The starting design is a 64-residue minibinder that rests its second helix and its tail against an Imm50 family immunity protein from Aeromonas.

The target: MNLFDVVLPHPHLQALYPEGINGDILIGRVEFSSSGHIFLTLHTKEKPSKEVAKWGLYGRDFNTISITLSVCNAESVYISGWYIAGFFSIDIEQQKDICVIRQCNGNFKVEIKAEFLVFQSCSVYLS

The starting binder: GNDMDFRITKPEDADVILSKFPGFDATLEKDDDGKPIIHFRRTTKEQIVEIQKVMADYDHEILR

Computed backbone of the complex, before any changes:
């Protein structure tokens, strides 16, 4: 199941990744705001399917896309081993009305259970 | 439900944006700098999709 199967449709994401993101993903930030909102910032090195003029050229001007998503109606967030985070495969499972976003590599583990995800913003950089 | 909060970059856009959402639970206020903030309350999934589709045409910041 692809990450974008649990993100609500958004014109910008659909244009950049019409078939979703299929490569490894870095979970770069999990943010808990005082308003009760939870945000998830993911990084991909997957080439987008279209050019964005202000970004320049993939491979030359940027090679990484940072995507921030709102985590809506979160049931739980579990994180262990954060210091060994990296670009790994992300696993998506739908359990009735709850989606499970999971990434595991050795002692690194992230598990987020929520109703759905909402696109907030994206940006690019060279790494 | 889900609440969404947008700071609108161009003040003249605020009323135009609100006019596209009749029947939504939406309110308008201004921040300390006088910039418009549109609040959407108790949005459904279908409403979120429509809000994001419309907001893609206007400069804004999603408040966290």
């Amino acid at each position: 199941m692809n990450l974008f199967d649990v993100v609500l449709p958004h014109p910008h994401l659909q244009a950049l990744y019409p078939e979703g993101i299929n490569g490894d993903i870095l979970i770069g930030r999990v943010e808990f705001s005082s308003s009760g909102h939870i945000f998830l910032t993911l990084h991909t090195k997957e080439k987008p399917s279209k050019e964005v003029a202000k970004w320049g050229l993939y491979g030359r001007d940027f090679n990484t896309i940072s995507i921030t998503l709102s985590v809506c109606n979160a049931e739980s967030v579990y994180i262990s081993g954060w210091y060994i985070a990296g670009f790994f495969s992300i696993d998506i499972e739908q359990q009735k009305d709850i989606c499970v976003i999971r990434q595991c590599n050795g002692n690194f583990k992230v598990e987020i259970k929520a109703e759905f995800l909402v696109f907030q913003s994206c940006s690019v950089y060279l790494s | 439900g889900n609440d969404m909060d947008f700071r609108i970059t161009k003040p003249e856009d605020a009323d135009v944006i609100l006019s596209k959402f009749p029947g939504f639970d939406a309110t308008l206020e201004k921040d300390d700098d006088g910039k418009p903030i549109i609040h959407f309350r108790r949005t459904t999934k279908e409403q979120i999709v429509e809000i994001q589709k419309v907001m893609a045409d206007y400069d804004h910041e999603i408040l966290r």

Along that helix, Lys45, Ile48 and Val49 cover a patch formed by target Leu8, Glu115, Phe116 and Val118, while Gln52 meets target His10 and hydrogen-bonds to the backbone of target Phe119. In the tail, Ile62 leans on target Gln120, and Arg64 forms a salt bridge with target Glu31.

Every structure and binding effect here is computed, not measured. Each step makes replacements in the best binder so far, which we call the baseline.

## Step 1: Asp57 and Ile62

What is the expected affinity change for Asp57 to Glu with Ile62 to Ser? A large increase. Position 57 has no steady hold on the target in either form. Ser62 stays against target Gln120 and adds a hydrogen bond to its backbone, which an isoleucine side chain cannot do. The backbone of binder Leu63 also bonds to that glutamine, and binder Asn2 reaches target Cys72. A better-anchored tail may explain the gain, and both replacements enter the baseline.

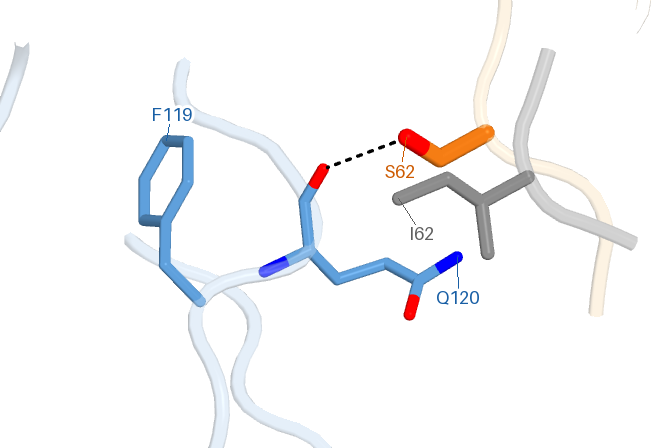
Ile62 to Ser, with the old side chain in gray, the new one in orange, and target Phe119 and Gln120 in blue. Here and below, any dashes link polar atoms that lie close in one sampled model; some don't hold up in repeat predictions, and the text doesn't count them.

## Step 2: Val49 and Arg64

What is the binding consequence of Val49 to Ile with Arg64 to Asp? Greatly reduced binding, by prediction. Ile49 touches target Leu8 and Pro9 just as valine does. Asp64, however, gives up the salt bridge to target Glu31 and a hydrogen bond to target Thr68, and binder Leu63 loses its backbone bond. Reversing a charge near a glutamate is the likelier cause. The baseline stays.

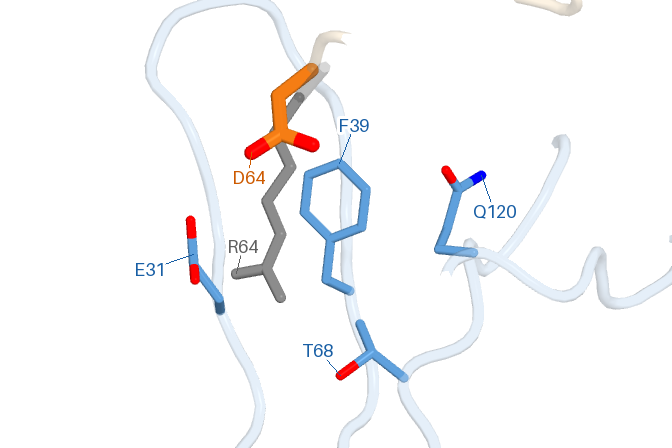
Arg64 to Asp, with target Glu31, Phe39, Thr68 and Gln120.

## Step 3: Asn2 and Met55

With Asn2 to Val and Met55 to Leu, does the binder hold on as well as before? Yes, and it is predicted to do better. Val2 keeps the contact with target Cys72 and adds target Phe116, a nonpolar neighbour that plausibly suits valine better than an amide. Position 55 makes no lasting contact, though an indirect contribution is possible. Both replacements carry forward.

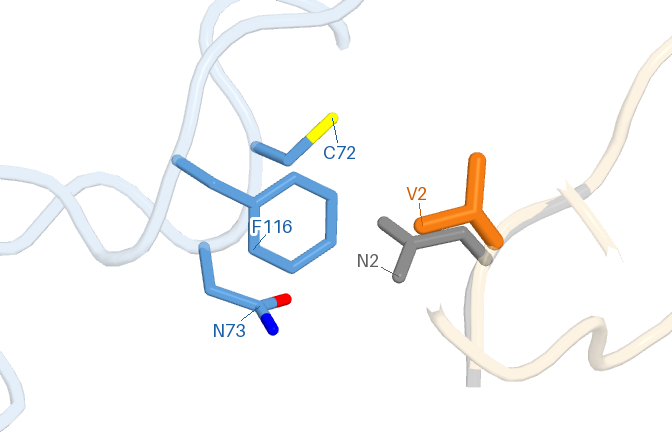
Asn2 to Val, beside target Cys72, Asn73 and Phe116.

## Step 4: Asp5 and Thr9

Do Asp5 to Thr and Thr9 to Asp hurt or help? Neither, as modelled. Both positions lack a steady target partner before and after. Binder Arg64 loses its hydrogen bond to target Thr68 at no evident cost, and the baseline is unchanged.

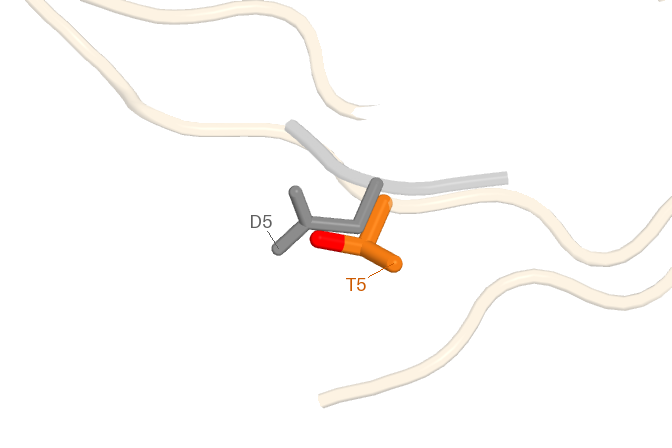
Asp5 to Thr, with no target residue close enough to draw.

## Step 5: the second helix and Leu63

Would Lys45 to Met, Ile48 to Leu, Gln52 to Arg and Leu63 to Ser be a step backward? Yes, predicted binding worsens sharply. In the baseline, the helix residues among these cover target Leu8, His10, Phe116 and Val118. The variant cannot be placed reliably on the target, so we have no new contacts to read. Reshaping so much of the helix face may spoil its fit, and we keep none of it.

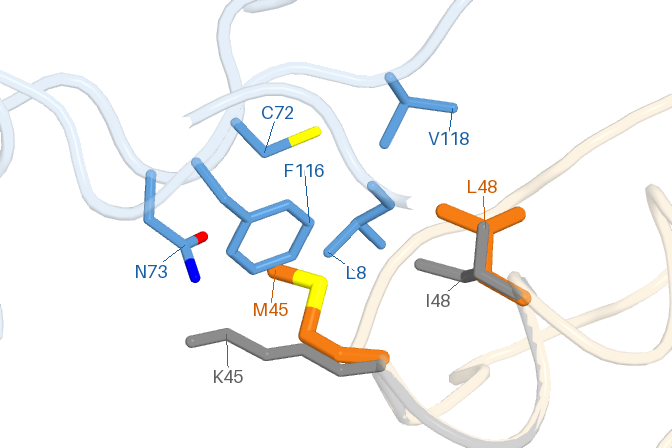
Lys45 to Met and Ile48 to Leu, laid onto the earlier pose near target Leu8, Phe116 and Val118.

## Step 6: Lys45, Gln52 and the tail

How do Lys45 to Arg, Gln52 to Phe, Leu63 to Ala and Arg64 to Met change affinity? They are expected to lower it greatly. Positions 45 and 63 keep their contacts. Phe52 reaches target Val118 but cannot hydrogen-bond to target Phe119, and Met64 trades arginine's salt bridge and hydrogen bond for a contact with target Gln120. Binder Ala56 also leaves target His12. Bulk at 52 and lost polar contacts at 64 are both suspects. The baseline stands.

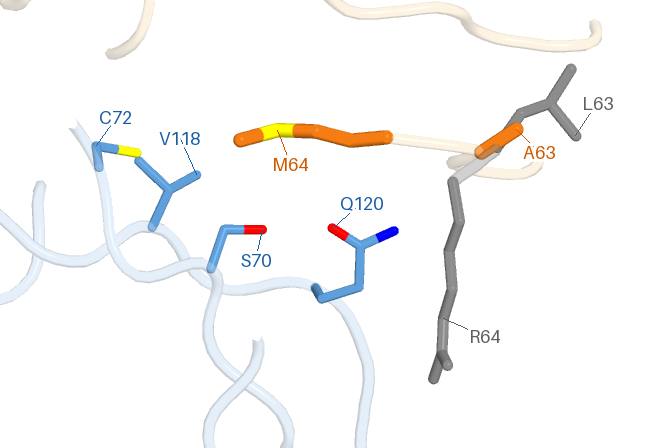
Arg64 to Met and Leu63 to Ala, with the old binder laid onto the new pose near target Ser70, Cys72, Val118 and Gln120.

## Step 7: Gln52 and Lys53

What affinity change should we expect from Gln52 to Asn with Lys53 to Glu? None to speak of. The shorter Asn52 still meets target His10 but loses the bond to the backbone of target Phe119, which suggests that this bond is dispensable here. Position 53 only grazes target Pro11 with either charge. Neither replacement is kept.

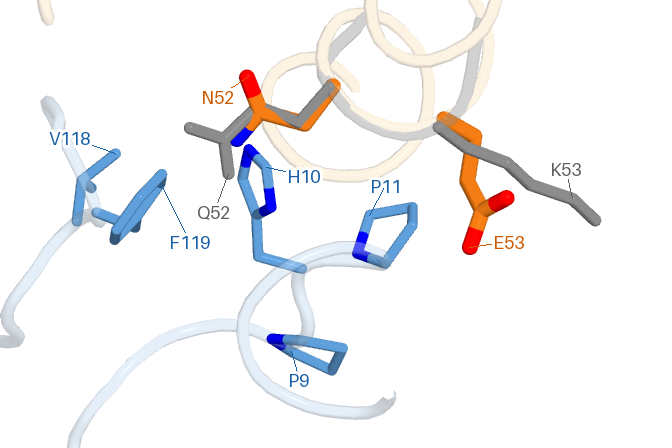
Gln52 to Asn and Lys53 to Glu, with target His10, Pro11 and Phe119.

## Step 8: the N-terminal stretch and Glu61

What do Gly1 to Met, Asp5 to Thr, Arg7 to Ala and Glu61 to Pro mean for binding? Enhanced binding is predicted, and all four join the baseline.

The binder shifts, bringing its first strand onto the target. Thr5 lies against target His37 and bonds through its backbone to target Gln120, while binder Met4 and Phe6 settle on target Val118. Met1 and Ala7 only brush the surface, and Pro61 has no steady contact. The tail changes partners too: Ser62 and Arg64 now pair backbone to backbone with target Cys122, and Arg64 is clear of the like-charged target Arg29.

The added strand contacts probably help. Since Asp5 to Thr brings no gain in step 4, the benefit seems to need its companions here.

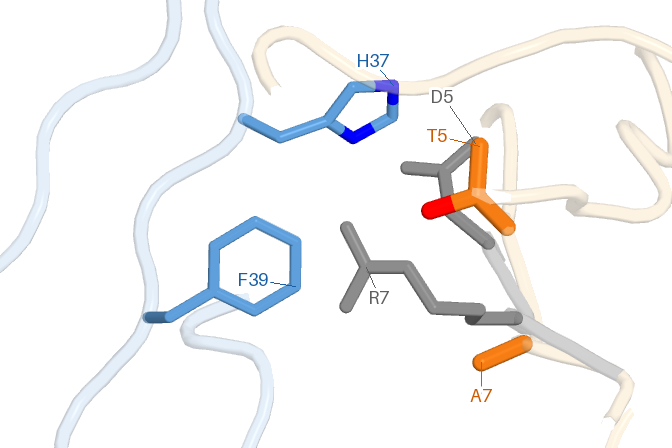
Asp5 to Thr and Arg7 to Ala, with the old binder laid onto the new pose beside target His37 and Phe39.

## Step 9: Met1, Phe6, Asp15 and Ser62

Does a variant with Met1 to Gly, Phe6 to Tyr, Asp15 to Glu and Ser62 to Asn hold on as well? No, its modelled hold is far weaker. Phe6 sits against target Val118 and Gln120, whereas Tyr6 only skims them, perhaps because its hydroxyl fits poorly. Asn62 exchanges a hydrogen bond to target His12 for bonds to target His10 and Gln120. Positions 1 and 2 leave target Asn73, and position 15 stays out of contact. We keep the baseline.

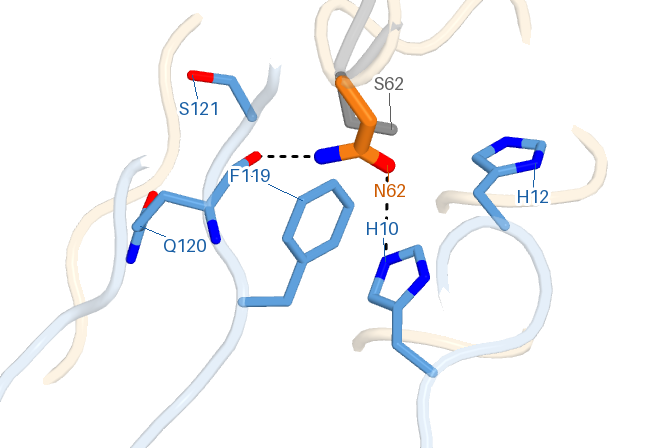
Ser62 to Asn, among target His10, His12, Phe119 and Gln120.

## Step 10: Met4 and Arg64

Do Met4 to Phe and Arg64 to Glu help or hurt? They hurt predicted binding. Phe4 still touches target Val118, but binder Phe6 loses its contacts, possibly displaced by the new ring. Glu64 retains the backbone pairing with target Cys122 and drops the bond to target Trp55. Either loss could matter, and both replacements are set aside.

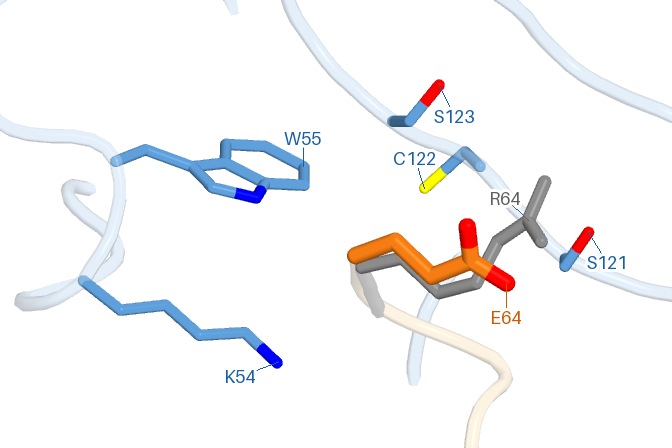
Arg64 to Glu, with target Trp55, Cys122 and Ser123.

## Step 11: Val2 and Ala56

Would Val2 to Ile with Ala56 to Leu set the binder back? No, the prediction is more like standing still. Ile2 adds target Cys72 to valine's contacts, and Leu56 keeps target Pro11 while moving from target His12 to His10. Both sites appear to accept a larger nonpolar group without rewarding it, so the baseline remains.

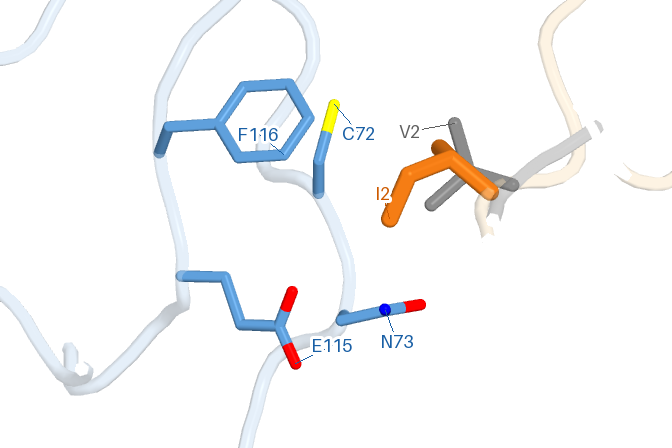
Val2 to Ile, near target Cys72, Asn73 and Phe116.

## Step 12: Met1, Thr5, Ile48 and Gln52

How does affinity respond to Met1 to Thr, Thr5 to Tyr, Ile48 to Met and Gln52 to Tyr? It is predicted to fall steeply. Tyr5 loses the backbone bond to target Gln120, binder Met4 and Phe6 come off target Val118, and Thr1 has no steady partner. Met48 keeps isoleucine's neighbours, while Tyr52 swaps its hydrogen bond for contact with target Leu8 and Val118. The new rings may crowd the strand away. Nothing carries forward.

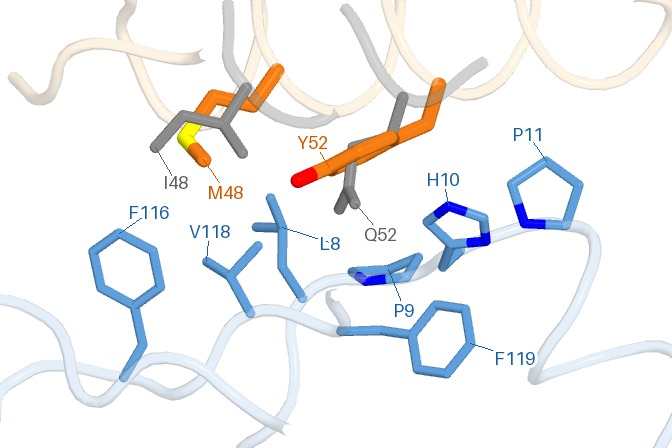
Gln52 to Tyr and Ile48 to Met, with target Leu8, His10, Phe116 and Val118.

## Step 13: Ile48, Ala56 and the tail

What is the expected affinity change for Ile48 to Lys, Ala56 to Asp, Ser62 to Thr and Arg64 to His? A large decrease. No trustworthy bound arrangement emerges, so we can reason only from the baseline, which stays. There, Ile48 nestles among target Leu8, Phe116 and Val118, and Ala56 against target Pro11 and His12. Burying a charge at either site would probably be costly, though the tail replacements may share the blame.

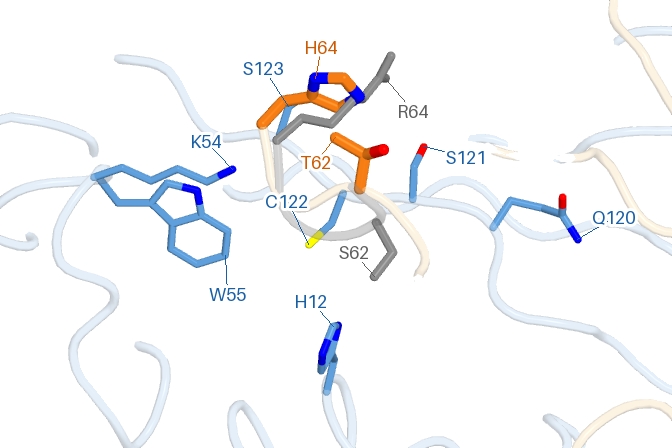
Arg64 to His and Ser62 to Thr, with target His12, Trp55 and Cys122.

## Step 14: Gln52 and Arg64

What follows for binding from Gln52 to Phe with Arg64 to Trp? Much reduced binding, as computed. Trp64 spreads over target His12, Leu16 and Trp55 but forfeits the backbone pairing with target Cys122. Phe52 again trades its hydrogen bond for contact with target Val118, and binder Thr5 leaves target His37. The added nonpolar contact apparently cannot repay the disturbed fit, and the baseline holds.

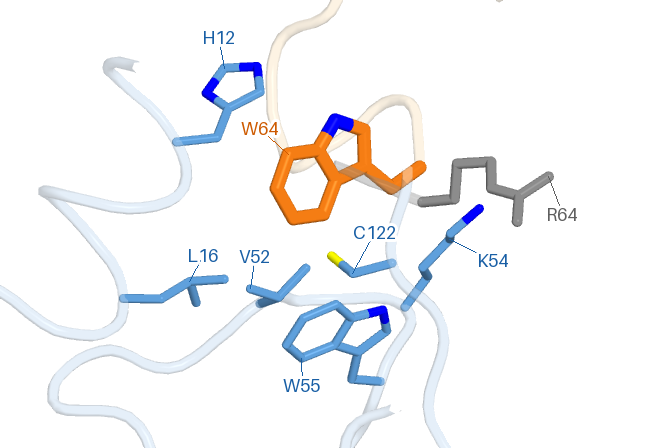
Arg64 to Trp, with the old binder laid onto the new pose near target His12, Leu16, Trp55 and Cys122.

## Step 15: Thr5 and Ser62

After Thr5 to Glu and Ser62 to Asn, does the binder still hold on as well? Yes, about as well, by prediction. Glu5 keeps the backbone bond to target Gln120, hydrogen-bonds to target His37 and reaches target Phe39. Asn62 preserves the pairing with target Cys122. Neither is adopted, but tolerance of Asn62 here points toward Tyr6 as a likelier problem in step 9.

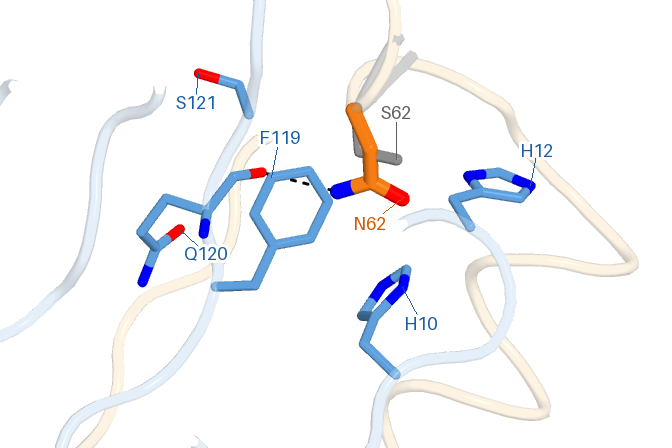
Ser62 to Asn, beside target His12, Phe119, Gln120 and Ser121.

## Step 16: Met4 and the second helix

Do Met4 to Thr, Lys45 to Leu, Val49 to Met and Ala56 to Asn hurt or help? They hurt modelled binding badly. Leu45 and Met49 keep the old partners, but Thr4 loses target Val118 and Asn56 sits only loosely by target Pro11 and His12. Binder Gln52 loses its hydrogen bond as well. Polar groups at 4 and 56 may suit these spots poorly, and the baseline is retained.

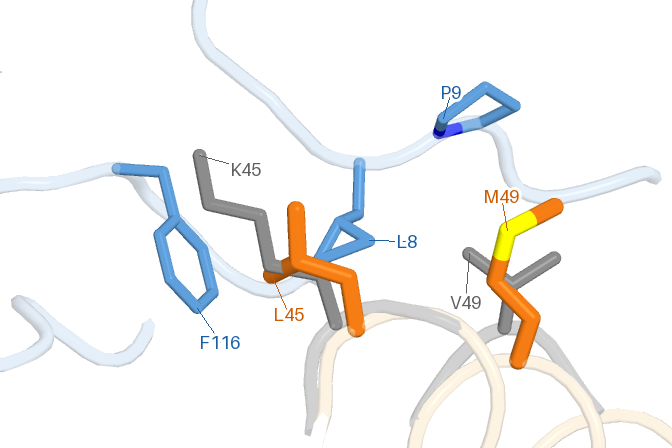
Lys45 to Leu and Val49 to Met, with target Leu8, Pro9 and Phe116.

## Step 17: Val2, Phe6, Ala7 and Asp32

Would Val2 to Leu, Phe6 to Gly, Ala7 to Ser and Asp32 to Glu be a step backward? Yes, predicted binding is far worse. Leu2 still reaches target Phe116, but the strand lets go from Met4 through position 7. Glycine removes the ring and loosens the backbone, which could explain this. The longer Glu32 also loses aspartate's hydrogen bonds to target Ser34. We stay with the baseline.

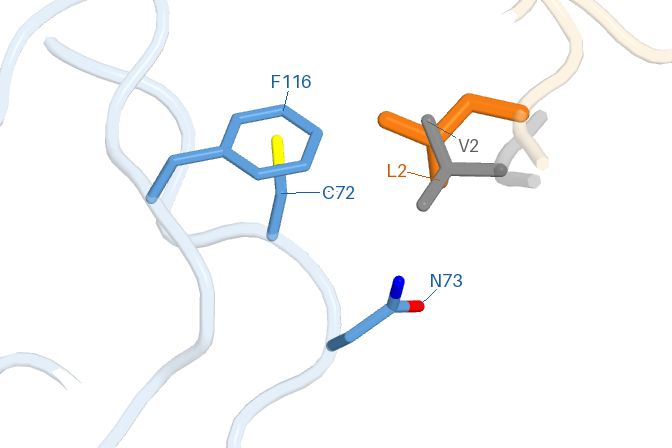
Val2 to Leu, with target Cys72, Asn73 and Phe116.

## Step 18: Met4, Phe6, Ile48 and Leu63

How do Met4 to Ala, Phe6 to His, Ile48 to Val and Leu63 to Pro change affinity? They are expected to lower it a great deal. Ala4 and His6 lose target Val118, and Val48 falls short of target Phe116. Pro63, whose ring restricts the backbone, loses leucine's contact with target Trp55 and its backbone bond to target Lys54, while binder Ser62 unpairs from target Cys122. With strand, helix and tail all affected, no single cause stands out. None is kept.

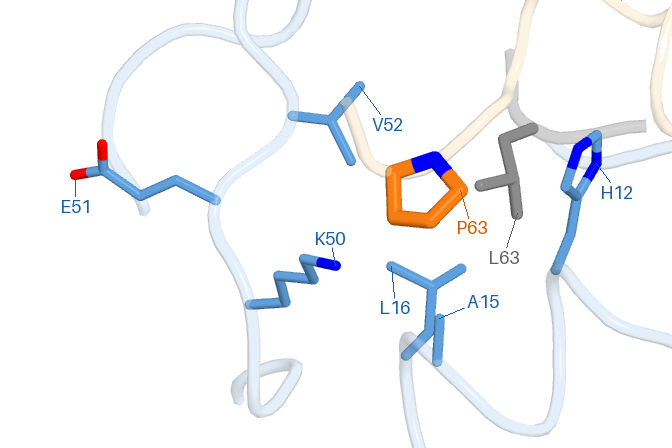
Leu63 to Pro, with the old binder laid onto the new pose near target His12, Leu16 and Val52.

## Step 19: Thr9, Ser19, Phe24 and His39

What affinity change is expected from Thr9 to Asp, Ser19 to Ala, Phe24 to Tyr and His39 to Asn? An increase. None of these positions touches the target steadily, before or after. Binder Met4 gains target Ser70, but the contacts do not really explain the result. All four enter the baseline.

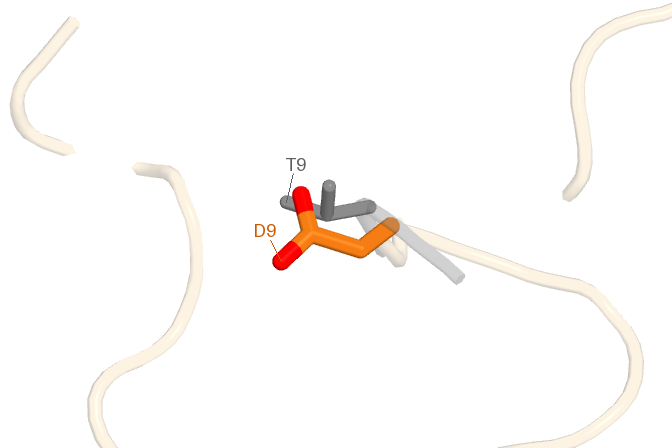
Thr9 to Asp, with no target residue near enough to show.

## What the target asks of a binder

The best design overall combines steps 1, 3, 8 and 19. It has a confidently modelled interface and is predicted to bind far better than the start.

Its sequence: MVDMTFAIDKPEDADVILAKFPGYDATLEKDDDGKPIINFRRTTKEQIVEIQKVLAEYDHPSLR

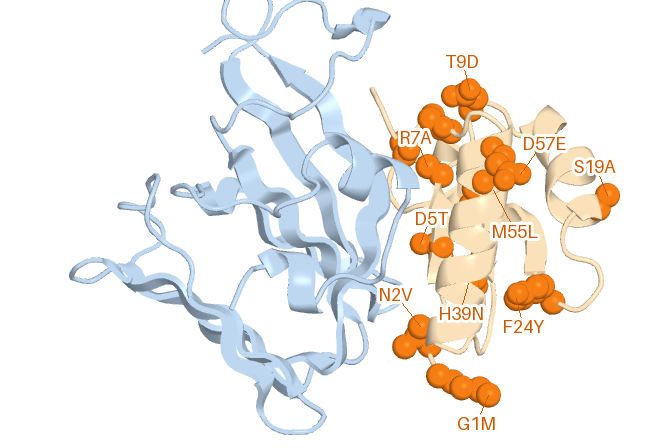
The whole final complex, with the target in pale blue, the binder in pale orange and side chains that differ from the start as orange spheres.

Because replacements always come in groups, preferences at single positions are inferences. The predictions favor nonpolar cover for target Leu8, Phe116 and Val118, supplied by binder Val2, Met4, Phe6, Ile48 and Val49, with Lys45 alongside. They also favor a modest amide at binder position 52, beside target His10, and a nonpolar residue at 56, beside target Pro11.

Around this patch, they favor hydrogen-bonded anchors: the backbone of binder position 5 with target Gln120, binder Asp32 with target Ser34, and the tail with target Cys122. That tail fares best with a small polar residue at 62, leucine at 63 and arginine at 64.

The changes to avoid are those that recur in variants predicted to bind less well: bulky groups at 52, polar or charged groups at 56, acidic residues at 64, and any of the tried substitutes for Met4, Phe6 or Ile48.